Engineer: The target is a bacterial acylphosphatase, and the binder is an 88-residue minibinder.
Target sequence: MPTRFEVSGLVQGVGYRYYVYRQAARLGVCGYVRNQPDGSVEVVAEGTPDALRELEDLLRRGPAHAQVIRVVRCPIEAVSVGADFRIEV
Starting binder sequence: QNYLLSDEELRKIAAEIDVNPQIRPFKEMMKDSGYLKLFKEIYEKVKDRLSSGKIYDLLKEQMEKYGLGSLMLDFVIDVILIAIRRAQ

Structure prediction before any mutation:
Amino acid sequence: MPTRFEVSGLVQGVGYRYYVYRQAARLGVCGYVRNQPDGSVEVVAEGTPDALRELEDLLRRGPAHAQVIRVVRCPIEAVSVGADFRIEV
Amino acid sequence: QNYLLSDEELRKIAAEIDVNPQIRPFKEMMKDSGYLKLFKEIYEKVKDRLSSGKIYDLLKEQMEKYGLGSLMLDFVIDVILIAIRRAQ
Repeated sequence: MPTRFEVSGLVQGVGYRYYVYRQAARLGVCGYVRNQPDGSVEVVAEGTPDALRELEDLLRRGPAHAQVIRVVRCPIEAVSVGADFRIEV
Repeated sequence: QNYLLSDEELRKIAAEIDVNPQIRPFKEMMKDSGYLKLFKEIYEKVKDRLSSGKIYDLLKEQMEKYGLGSLMLDFVIDVILIAIRRAQ
């Protein structure tokens, strides 16, 4: 089942969603990334355990202009994420 | 006849995007007819590619072609994807 990450910090308006899309595509991870109204970024991802571990590390790093303060991982209930990785707006 | 993205619609979309300090100057740029023209050109090149999964790379490529800074990427993604969704 997919995993949900909540990313807090200076993470909107800094290319974070595109960064996540590129890493997810490289790792073969499906799901989506979305800006949330509270300023955080939501990532819902499905992939191998190794791919998800690597994705989490990359989420903590972020792109050059981001300042990631916190990444919280939690399982979510069965939600179909499809076969690709999308930026949701 | 395909939907044509207008200056008025682009300004409306830009006004609706949540403001954070990093993108606020970009919203002001939408008052400039030159940037409105560029966004319309980008929209026309990418509007049929939403389902491909490659639309984000194409958006980045178009921005680089027109000399738009990489910090605009989030704003461009928001404006263009919202415009595509509203045309459907």
All the structures and outcomes we discuss are computed: "better" or "worse" means predicted interface quality, and no experiment stands behind it. The starting design is the first running best. What happens with N20H/D57Q/D74P?

Analyst: All three binder residues begin at the interface. In a loop, N20 lies lightly against target Q12 and G13. On helix 4, D57 hydrogen-bonds to target Y18 and Y21 and forms a salt bridge with target R22. On helix 5, D74 is busier: its side chain hydrogen-bonds to the backbone of target G13, V14 and G15 and pairs with the charge on target R17, which its backbone also reaches. The modelled interface deteriorates sharply, and the binder no longer settles into a reliable position. Two swaps remove negative charge facing target arginines, a likely problem, but the variant can't say which swap matters most. The starting design stays.

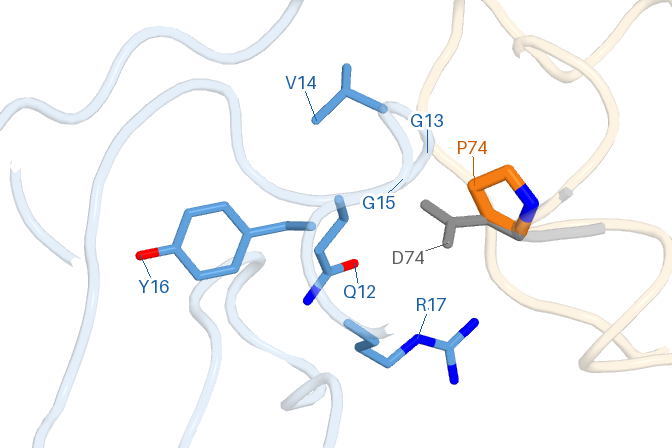
D74P on binder helix 5, laid onto the earlier design's pose, with the old side chain in gray, the new one in orange and target residues including G13, V14, G15 and R17 in blue. Only one of the repeated predictions is pictured each time, with dashes for its possible hydrogen bonds; a bond that most other predictions lack is treated as absent in the text.

Engineer: Next is K54R/L73F/D78E. Each swap keeps the general character of its residue. What do the originals do?

Analyst: K54, on helix 4, only grazes target Y21. On helix 5, L73 rests against target Y18, and D78 forms a salt bridge with target R17. The variant comes out far behind in the prediction, without a dependable placement for the binder. Charge and hydrophobicity are preserved, yet every new side chain is bigger, so size may be the trouble. With three swaps at once, that remains a guess about the set. The starting design is still the running best.

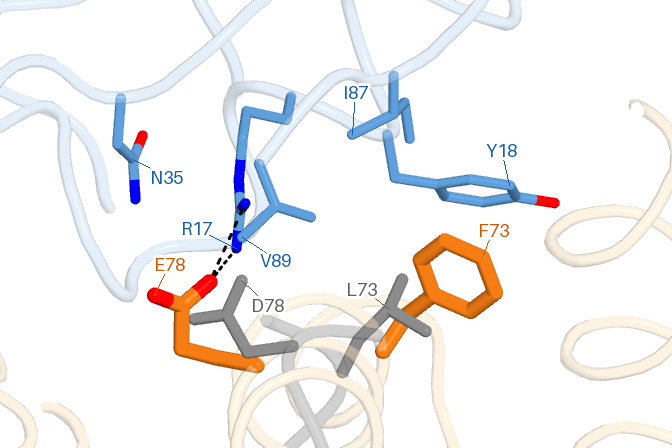
L73F and D78E on binder helix 5, with target residues including R17, Y18 and V89.

Engineer: Now D57E by itself. The original D57 hydrogen-bonds to target Y18 and Y21 and pairs with target R22. Does the acid just need to be there?

Analyst: Apparently that isn't enough. D57E is predicted to be strongly deleterious, and the model finds no trustworthy pose. Glutamate has the same negative charge on a longer side chain, so the likely inference is that this spot suits the shorter acid. The swap is dropped.

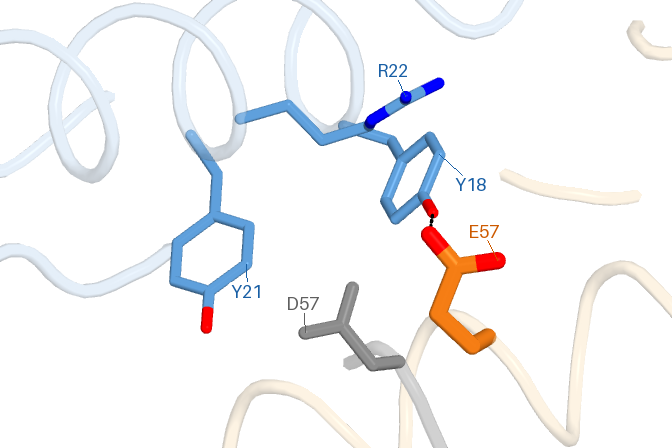
D57E on binder helix 4, beside target Y18, Y21 and R22.

Engineer: Then Y3F/L36Q/G53T. Which of these positions meets the target?

Analyst: Only G53, at helix 4, whose backbone hydrogen-bonds to target Y21. Y3, in a loop, and L36, on helix 3, have no lasting contact with the target. The modelled interface improves, and all three swaps are carried forward in a new running best. T53 keeps the backbone hydrogen bond and adds side-chain contact with target D84 and R86, while the backbone of binder L50 gains a hydrogen bond to target R86. Threonine offers a side chain where glycine has none, which may help, but this variant alone can't separate it from the other two swaps.

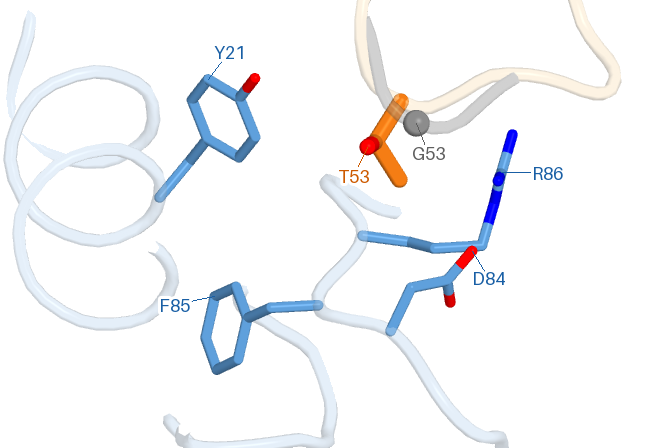
G53T on binder helix 4, near target Y21, D84, F85 and R86.

Engineer: On that new background, what about L50E/L71Y/L81V? L50 contributes its backbone hydrogen bond to target R86, L71 sits against target H65, and L81 covers target V89.

Analyst: It falls far behind the running best, and the binder's placement becomes uncertain. One swap brings in a charge, another a larger aromatic ring, and the third trims a nonpolar side chain. Any of them could disturb the contacts, and nothing here singles one out. None is kept.

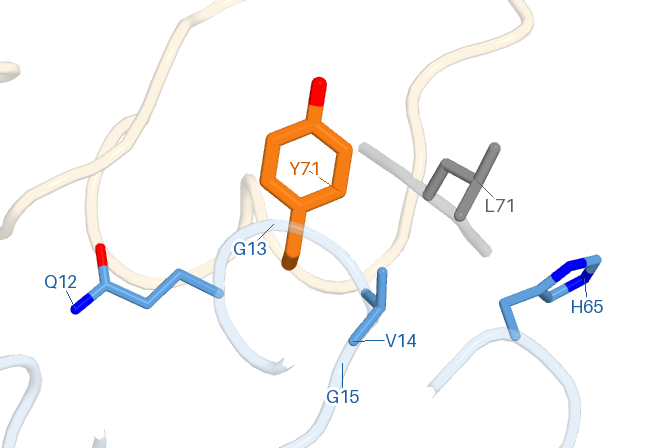
L71Y on binder helix 5, laid onto the earlier design's pose, with target H65 and the stretch Q12 to G15.

Engineer: Q22F, on helix 2, is a single swap. Q22 makes only light contact with target L10, Q12, G13 and V14. Could a larger ring cover more of that surface?

Analyst: That is a reasonable hope, but the prediction runs strongly against it: the modelled interface deteriorates by a wide margin, with no reliable pose. Phenylalanine is bulkier than glutamine and lacks its polar group, and either difference could be at fault. Light contact doesn't necessarily mean spare room. Q22 stays.

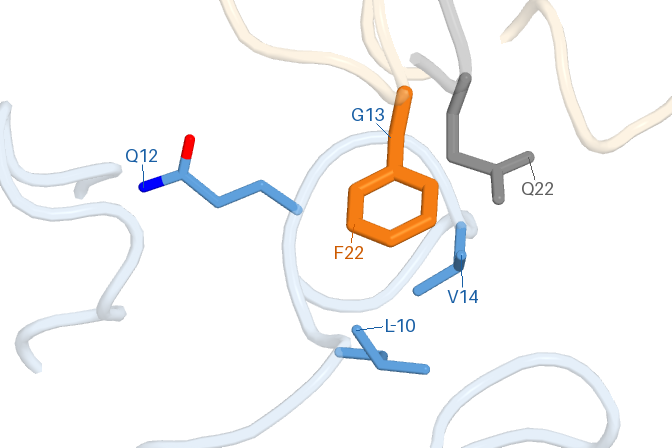
Q22F on binder helix 2, facing target L10, Q12, G13 and V14.

Engineer: Let's test T53G, which restores the original glycine but leaves Y3F and L36Q in place. T53 currently has its backbone hydrogen bond to target Y21 and side-chain contact with D84 and R86.

Analyst: This variant isolates the position, and it is predicted to be highly deleterious. The backbone hydrogen bond to target Y21 survives; the contact with D84 and R86 disappears. The likely reason is the missing side chain, so threonine appears to matter in this background. T53 remains in the running best.

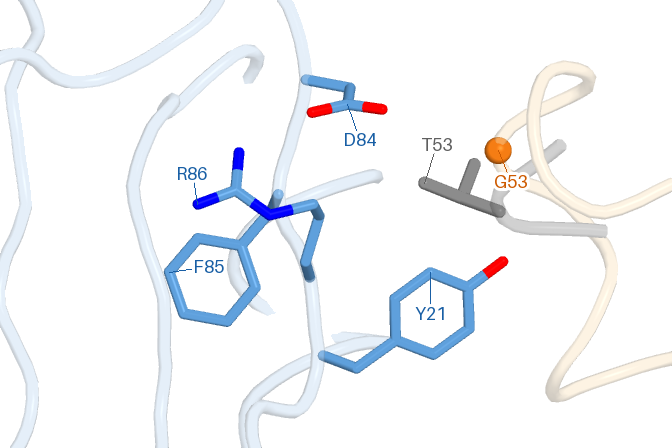
T53G on binder helix 4, with target Y21, D84, F85 and R86.

Engineer: I23V/T53S/D74R shortens two side chains and reverses a charge. What is at stake?

Analyst: I23, on helix 2, lies against target G13. T53 has the contacts we just covered, and D74 hydrogen-bonds through its side chain to the backbone of target G13, V14 and G15, with its own backbone reaching target R17. The variant comes out far behind in the prediction and loses a credible pose. D74R would put a positive charge near target R17, where repulsion is likely, though the other two swaps may share the blame. All three are discarded.

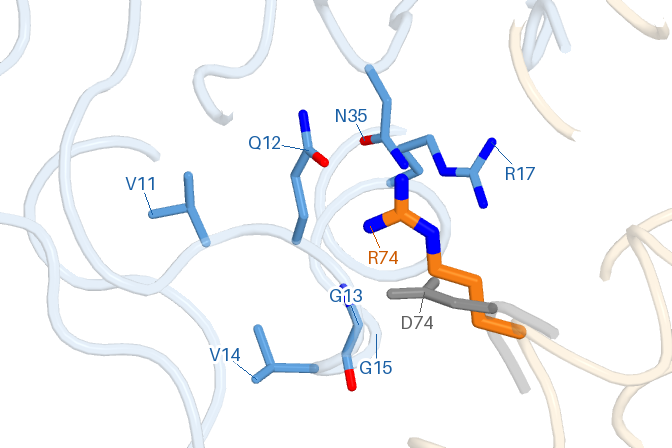
D74R on binder helix 5, laid onto the earlier design's pose, near target residues including G13, V14, G15 and R17.

Engineer: How about Q22K/Y56H/D57S? Q22 is the light-contact position, and D57 serves target Y18, Y21 and R22. What does Y56 do?

Analyst: Y56, on helix 4, is a hub. It lies against target Y18, Y21, R86 and I87, and its side chain hydrogen-bonds to the backbone of I87. Changing all three is predicted to be severely deleterious, with no firm placement left. Histidine is smaller than tyrosine, and serine has no charge to offer R22, so lost contact is a plausible cause. The shares can't be divided. The running best is unchanged.

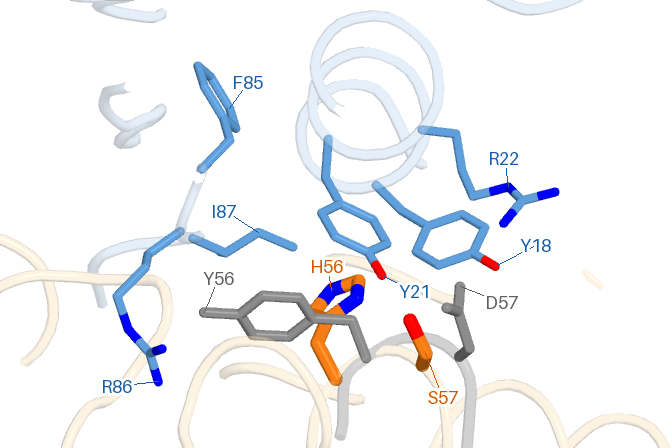
Y56H and D57S on binder helix 4, laid onto the earlier design's pose, with target residues including Y18, Y21, R22 and I87.

Engineer: L38I sits on helix 3, where L38 has no steady contact with the target. Should a swap like that register at all?

Analyst: It does: L38I comes out ahead of the running best and is carried forward. I38 doesn't touch the target either, so the contacts don't explain the gain. The two side chains are both nonpolar and equal in size, differing only in shape. An effect within the binder is possible, but unproven.

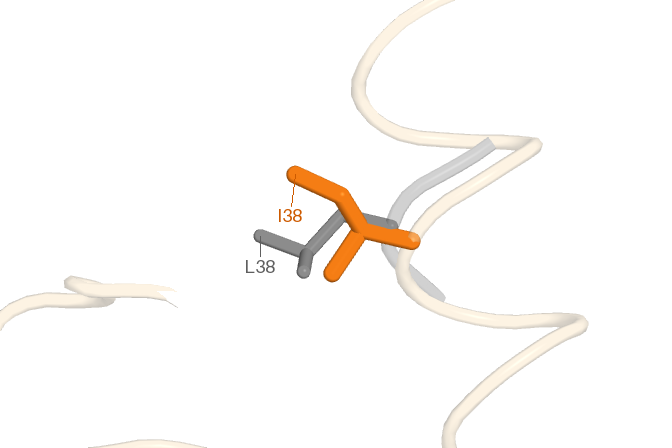
L38I on binder helix 3, with no target residue close enough to be drawn.

Engineer: With I38 in place, consider Q22F/T53G/A83S. Q22 now lies against target G13, T53 still contacts Y21, D84 and R86, and A83 on helix 5 has no steady target contact.

Analyst: The modelled interface again deteriorates greatly, and the pose is no longer dependable. Q22F and T53G each fared badly alone before L38I arrived, so their failure together is consistent with a bulky ring at 22 and a missing side chain at 53. What A83S adds can't be told. The running best keeps Q22, T53 and A83.

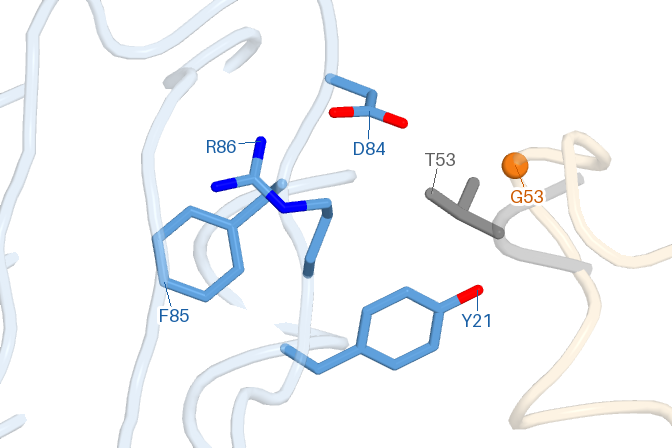
T53G on binder helix 4, shown with target Y21, D84, F85 and R86.

Engineer: I82A is a simple trim on helix 5. I82 rests against target V89.

Analyst: And the trim is costly: the variant is predicted to be far worse than the running best. A82 has no steady contact with the target. Alanine is nonpolar too, but much smaller, so the likely loss is the nonpolar surface that covered V89. I82 stays.

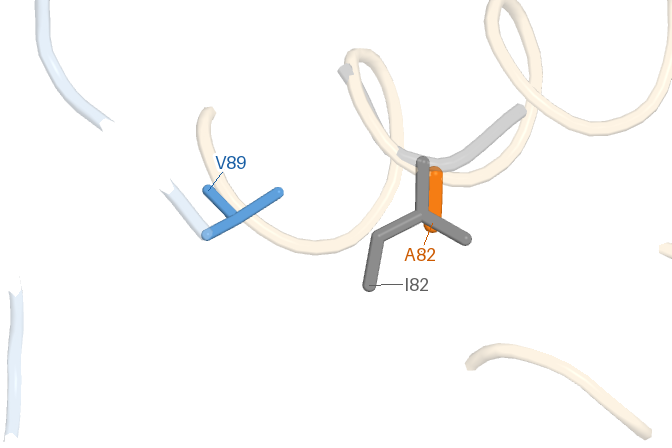
I82A on binder helix 5, next to target V89.

Engineer: S70E is also on helix 5, but S70 has no steady target contact. Does a charged side chain find something to do there?

Analyst: Very little. E70 just grazes target H65, and the swap is predicted to be neutral. The likely reading is that so slight a contact adds nothing that counts. With no gain to justify it, S70E isn't carried forward.

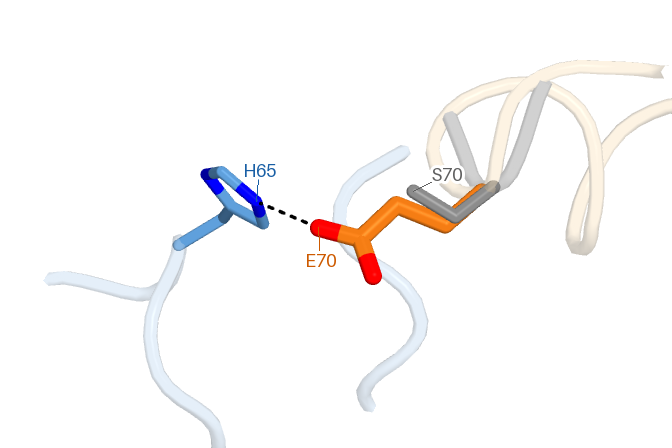
S70E on binder helix 5, with target H65.

Engineer: Let's separate L73F from its earlier companions. L73 sits against target Y18, so would a ring facing a ring do better?

Analyst: Not in this prediction: L73F comes out behind, though not by the wide margin seen for the earlier trio. F73 still contacts target Y18, but Q22 elsewhere on the binder loses its contact with target G13. Phenylalanine's extra bulk may shift the fit slightly. L73 is retained.

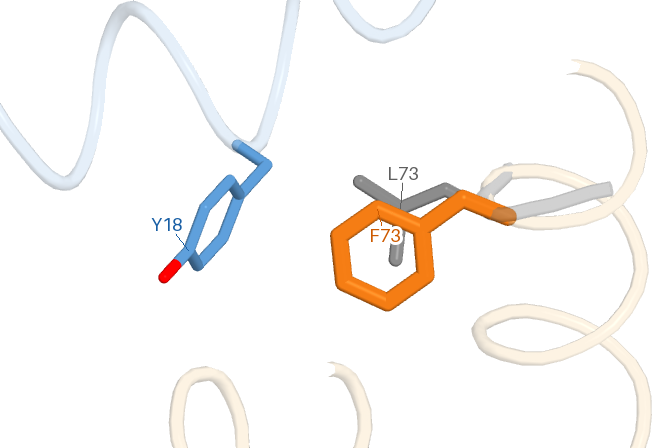
L73F on binder helix 5, facing target Y18.

Engineer: S51Q is in the loop before helix 4. S51 only brushes target R86. Is there room for something longer?

Analyst: The model suggests not. S51Q is predicted to be strongly deleterious, and the binder loses its well-defined position. Both residues are polar and uncharged, so the larger size of glutamine is the likelier culprit. S51 stays.

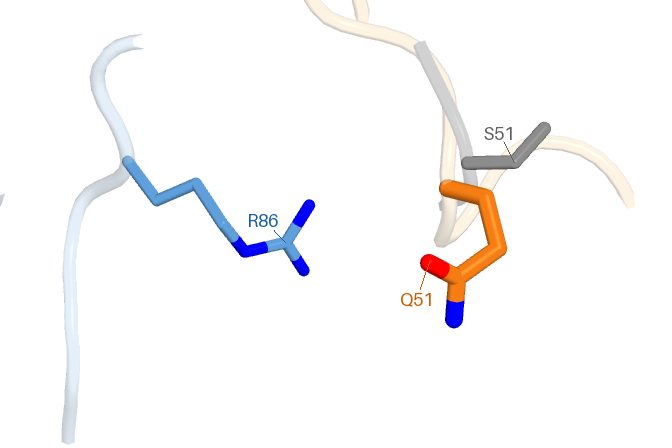
S51Q in the binder loop before helix 4, near target R86.

Engineer: Back to position 57 with D57H. Histidine can still form hydrogen bonds, so might it satisfy target Y18 and Y21, even without the aspartate's salt bridge to R22?

Analyst: The modelled interface deteriorates heavily, and no reliable pose emerges. Histidine gives up aspartate's firm negative charge and adds a ring, so both charge and size count against it. Taken with D57E, this suggests that the site wants an acid, and a short one. D57 is kept.

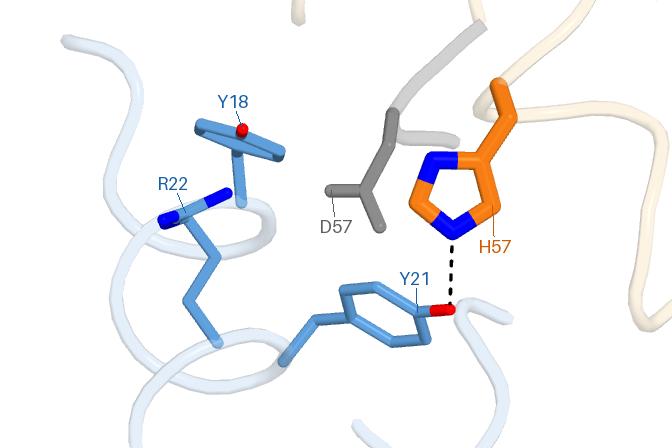
D57H on binder helix 4, beside target Y18, Y21 and R22.

Engineer: And L73E? It replaces the nonpolar side chain against target Y18 with a charged one.

Analyst: It lands far behind the running best, with the binder's placement unresolved. A negative charge is a poor substitute for a nonpolar side chain against an aromatic ring, which probably explains the drop. L73 remains.

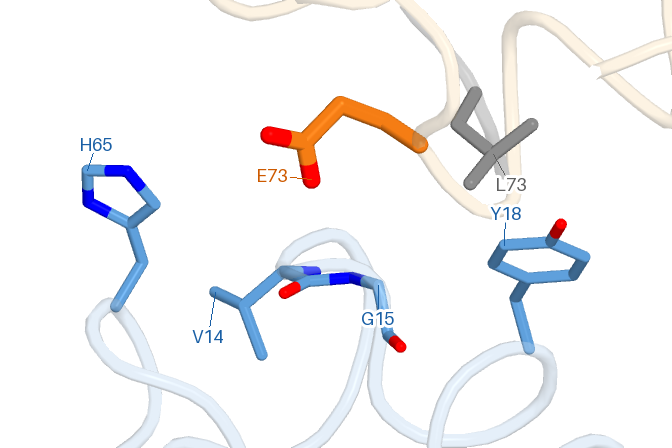
L73E on binder helix 5, with target V14, G15, Y18 and H65.

Engineer: E9V is on helix 1, and E9 has no steady contact with the target. What does the swap do?

Analyst: The modelled interface improves, and E9V is carried forward. V9 doesn't touch the target either, but contacts change elsewhere. Binder E16 gains a hydrogen bond to target N35, V19 settles against target Q12, and D74 regains its salt bridge with target R17. Q22 loses its contact with target G13. The benefit therefore looks indirect, and the contacts don't show how position 9 brings it about.

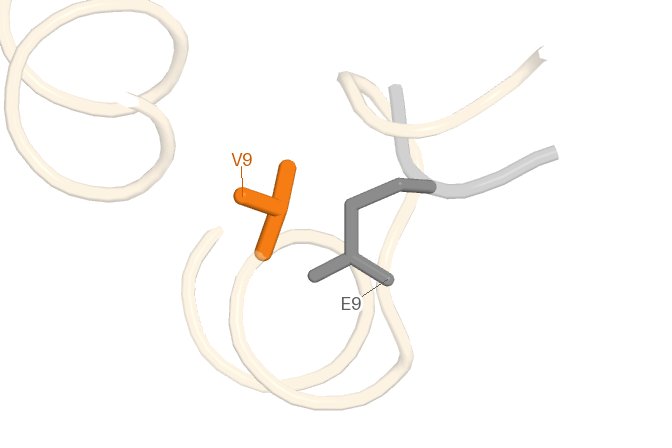
E9V on binder helix 1, with the old binder laid onto the new pose and no target residue close enough to be drawn.

Engineer: So which design is the overall best?

Analyst: The one that now carries Y3F, L36Q, G53T, L38I and E9V. It is predicted to be far better than the starting design, with a confident modelled interface.
Final binder sequence: QNFLLSDEVLRKIAAEIDVNPQIRPFKEMMKDSGYQKIFKEIYEKVKDRLSSTKIYDLLKEQMEKYGLGSLMLDFVIDVILIAIRRAQ

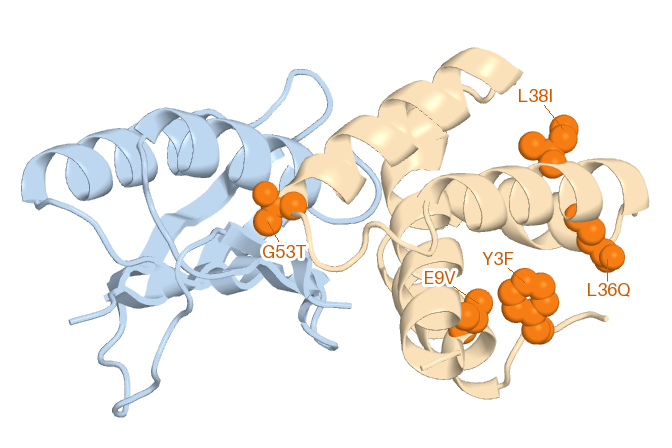
The whole final complex, with the target in pale blue, the binder in pale orange and the side chains that differ from the start as orange spheres.

Engineer: What does this target want from a binder?

Analyst: The predictions favor a nonpolar face on helix 5. L71 meets target H65, L73 meets Y18, I77 meets I87, and L81 and I82 cover V89. At 73, leucine beats both phenylalanine and glutamate; at 82, trimming to alanine is costly. L71 and L81 were changed only in company, and I77 never, so their importance is inferred from contacts.

Among that greasy surface, the target wants well-placed acids. D57 serves Y18 and Y21, and its single swaps favor a short, negatively charged side chain. D74 answers the backbone of G13 to G15 and the charge of R17, which D78 also pairs with. Both look valuable, but neither was tested alone.

On helix 4, Y56 offers an aromatic ring with a polar group to Y18, Y21, R86 and I87, though it too was changed only in a group. T53 wants a small side chain rather than none, to reach D84 and R86.

What should be avoided is bulk at Q22 and S51, where light contact proves a poor sign of free space, and lost or reversed charge opposite the target's arginines. Finally, swaps away from the interface deserve a try: L38I and E9V each help in the prediction without touching the target, for reasons the contacts leave open.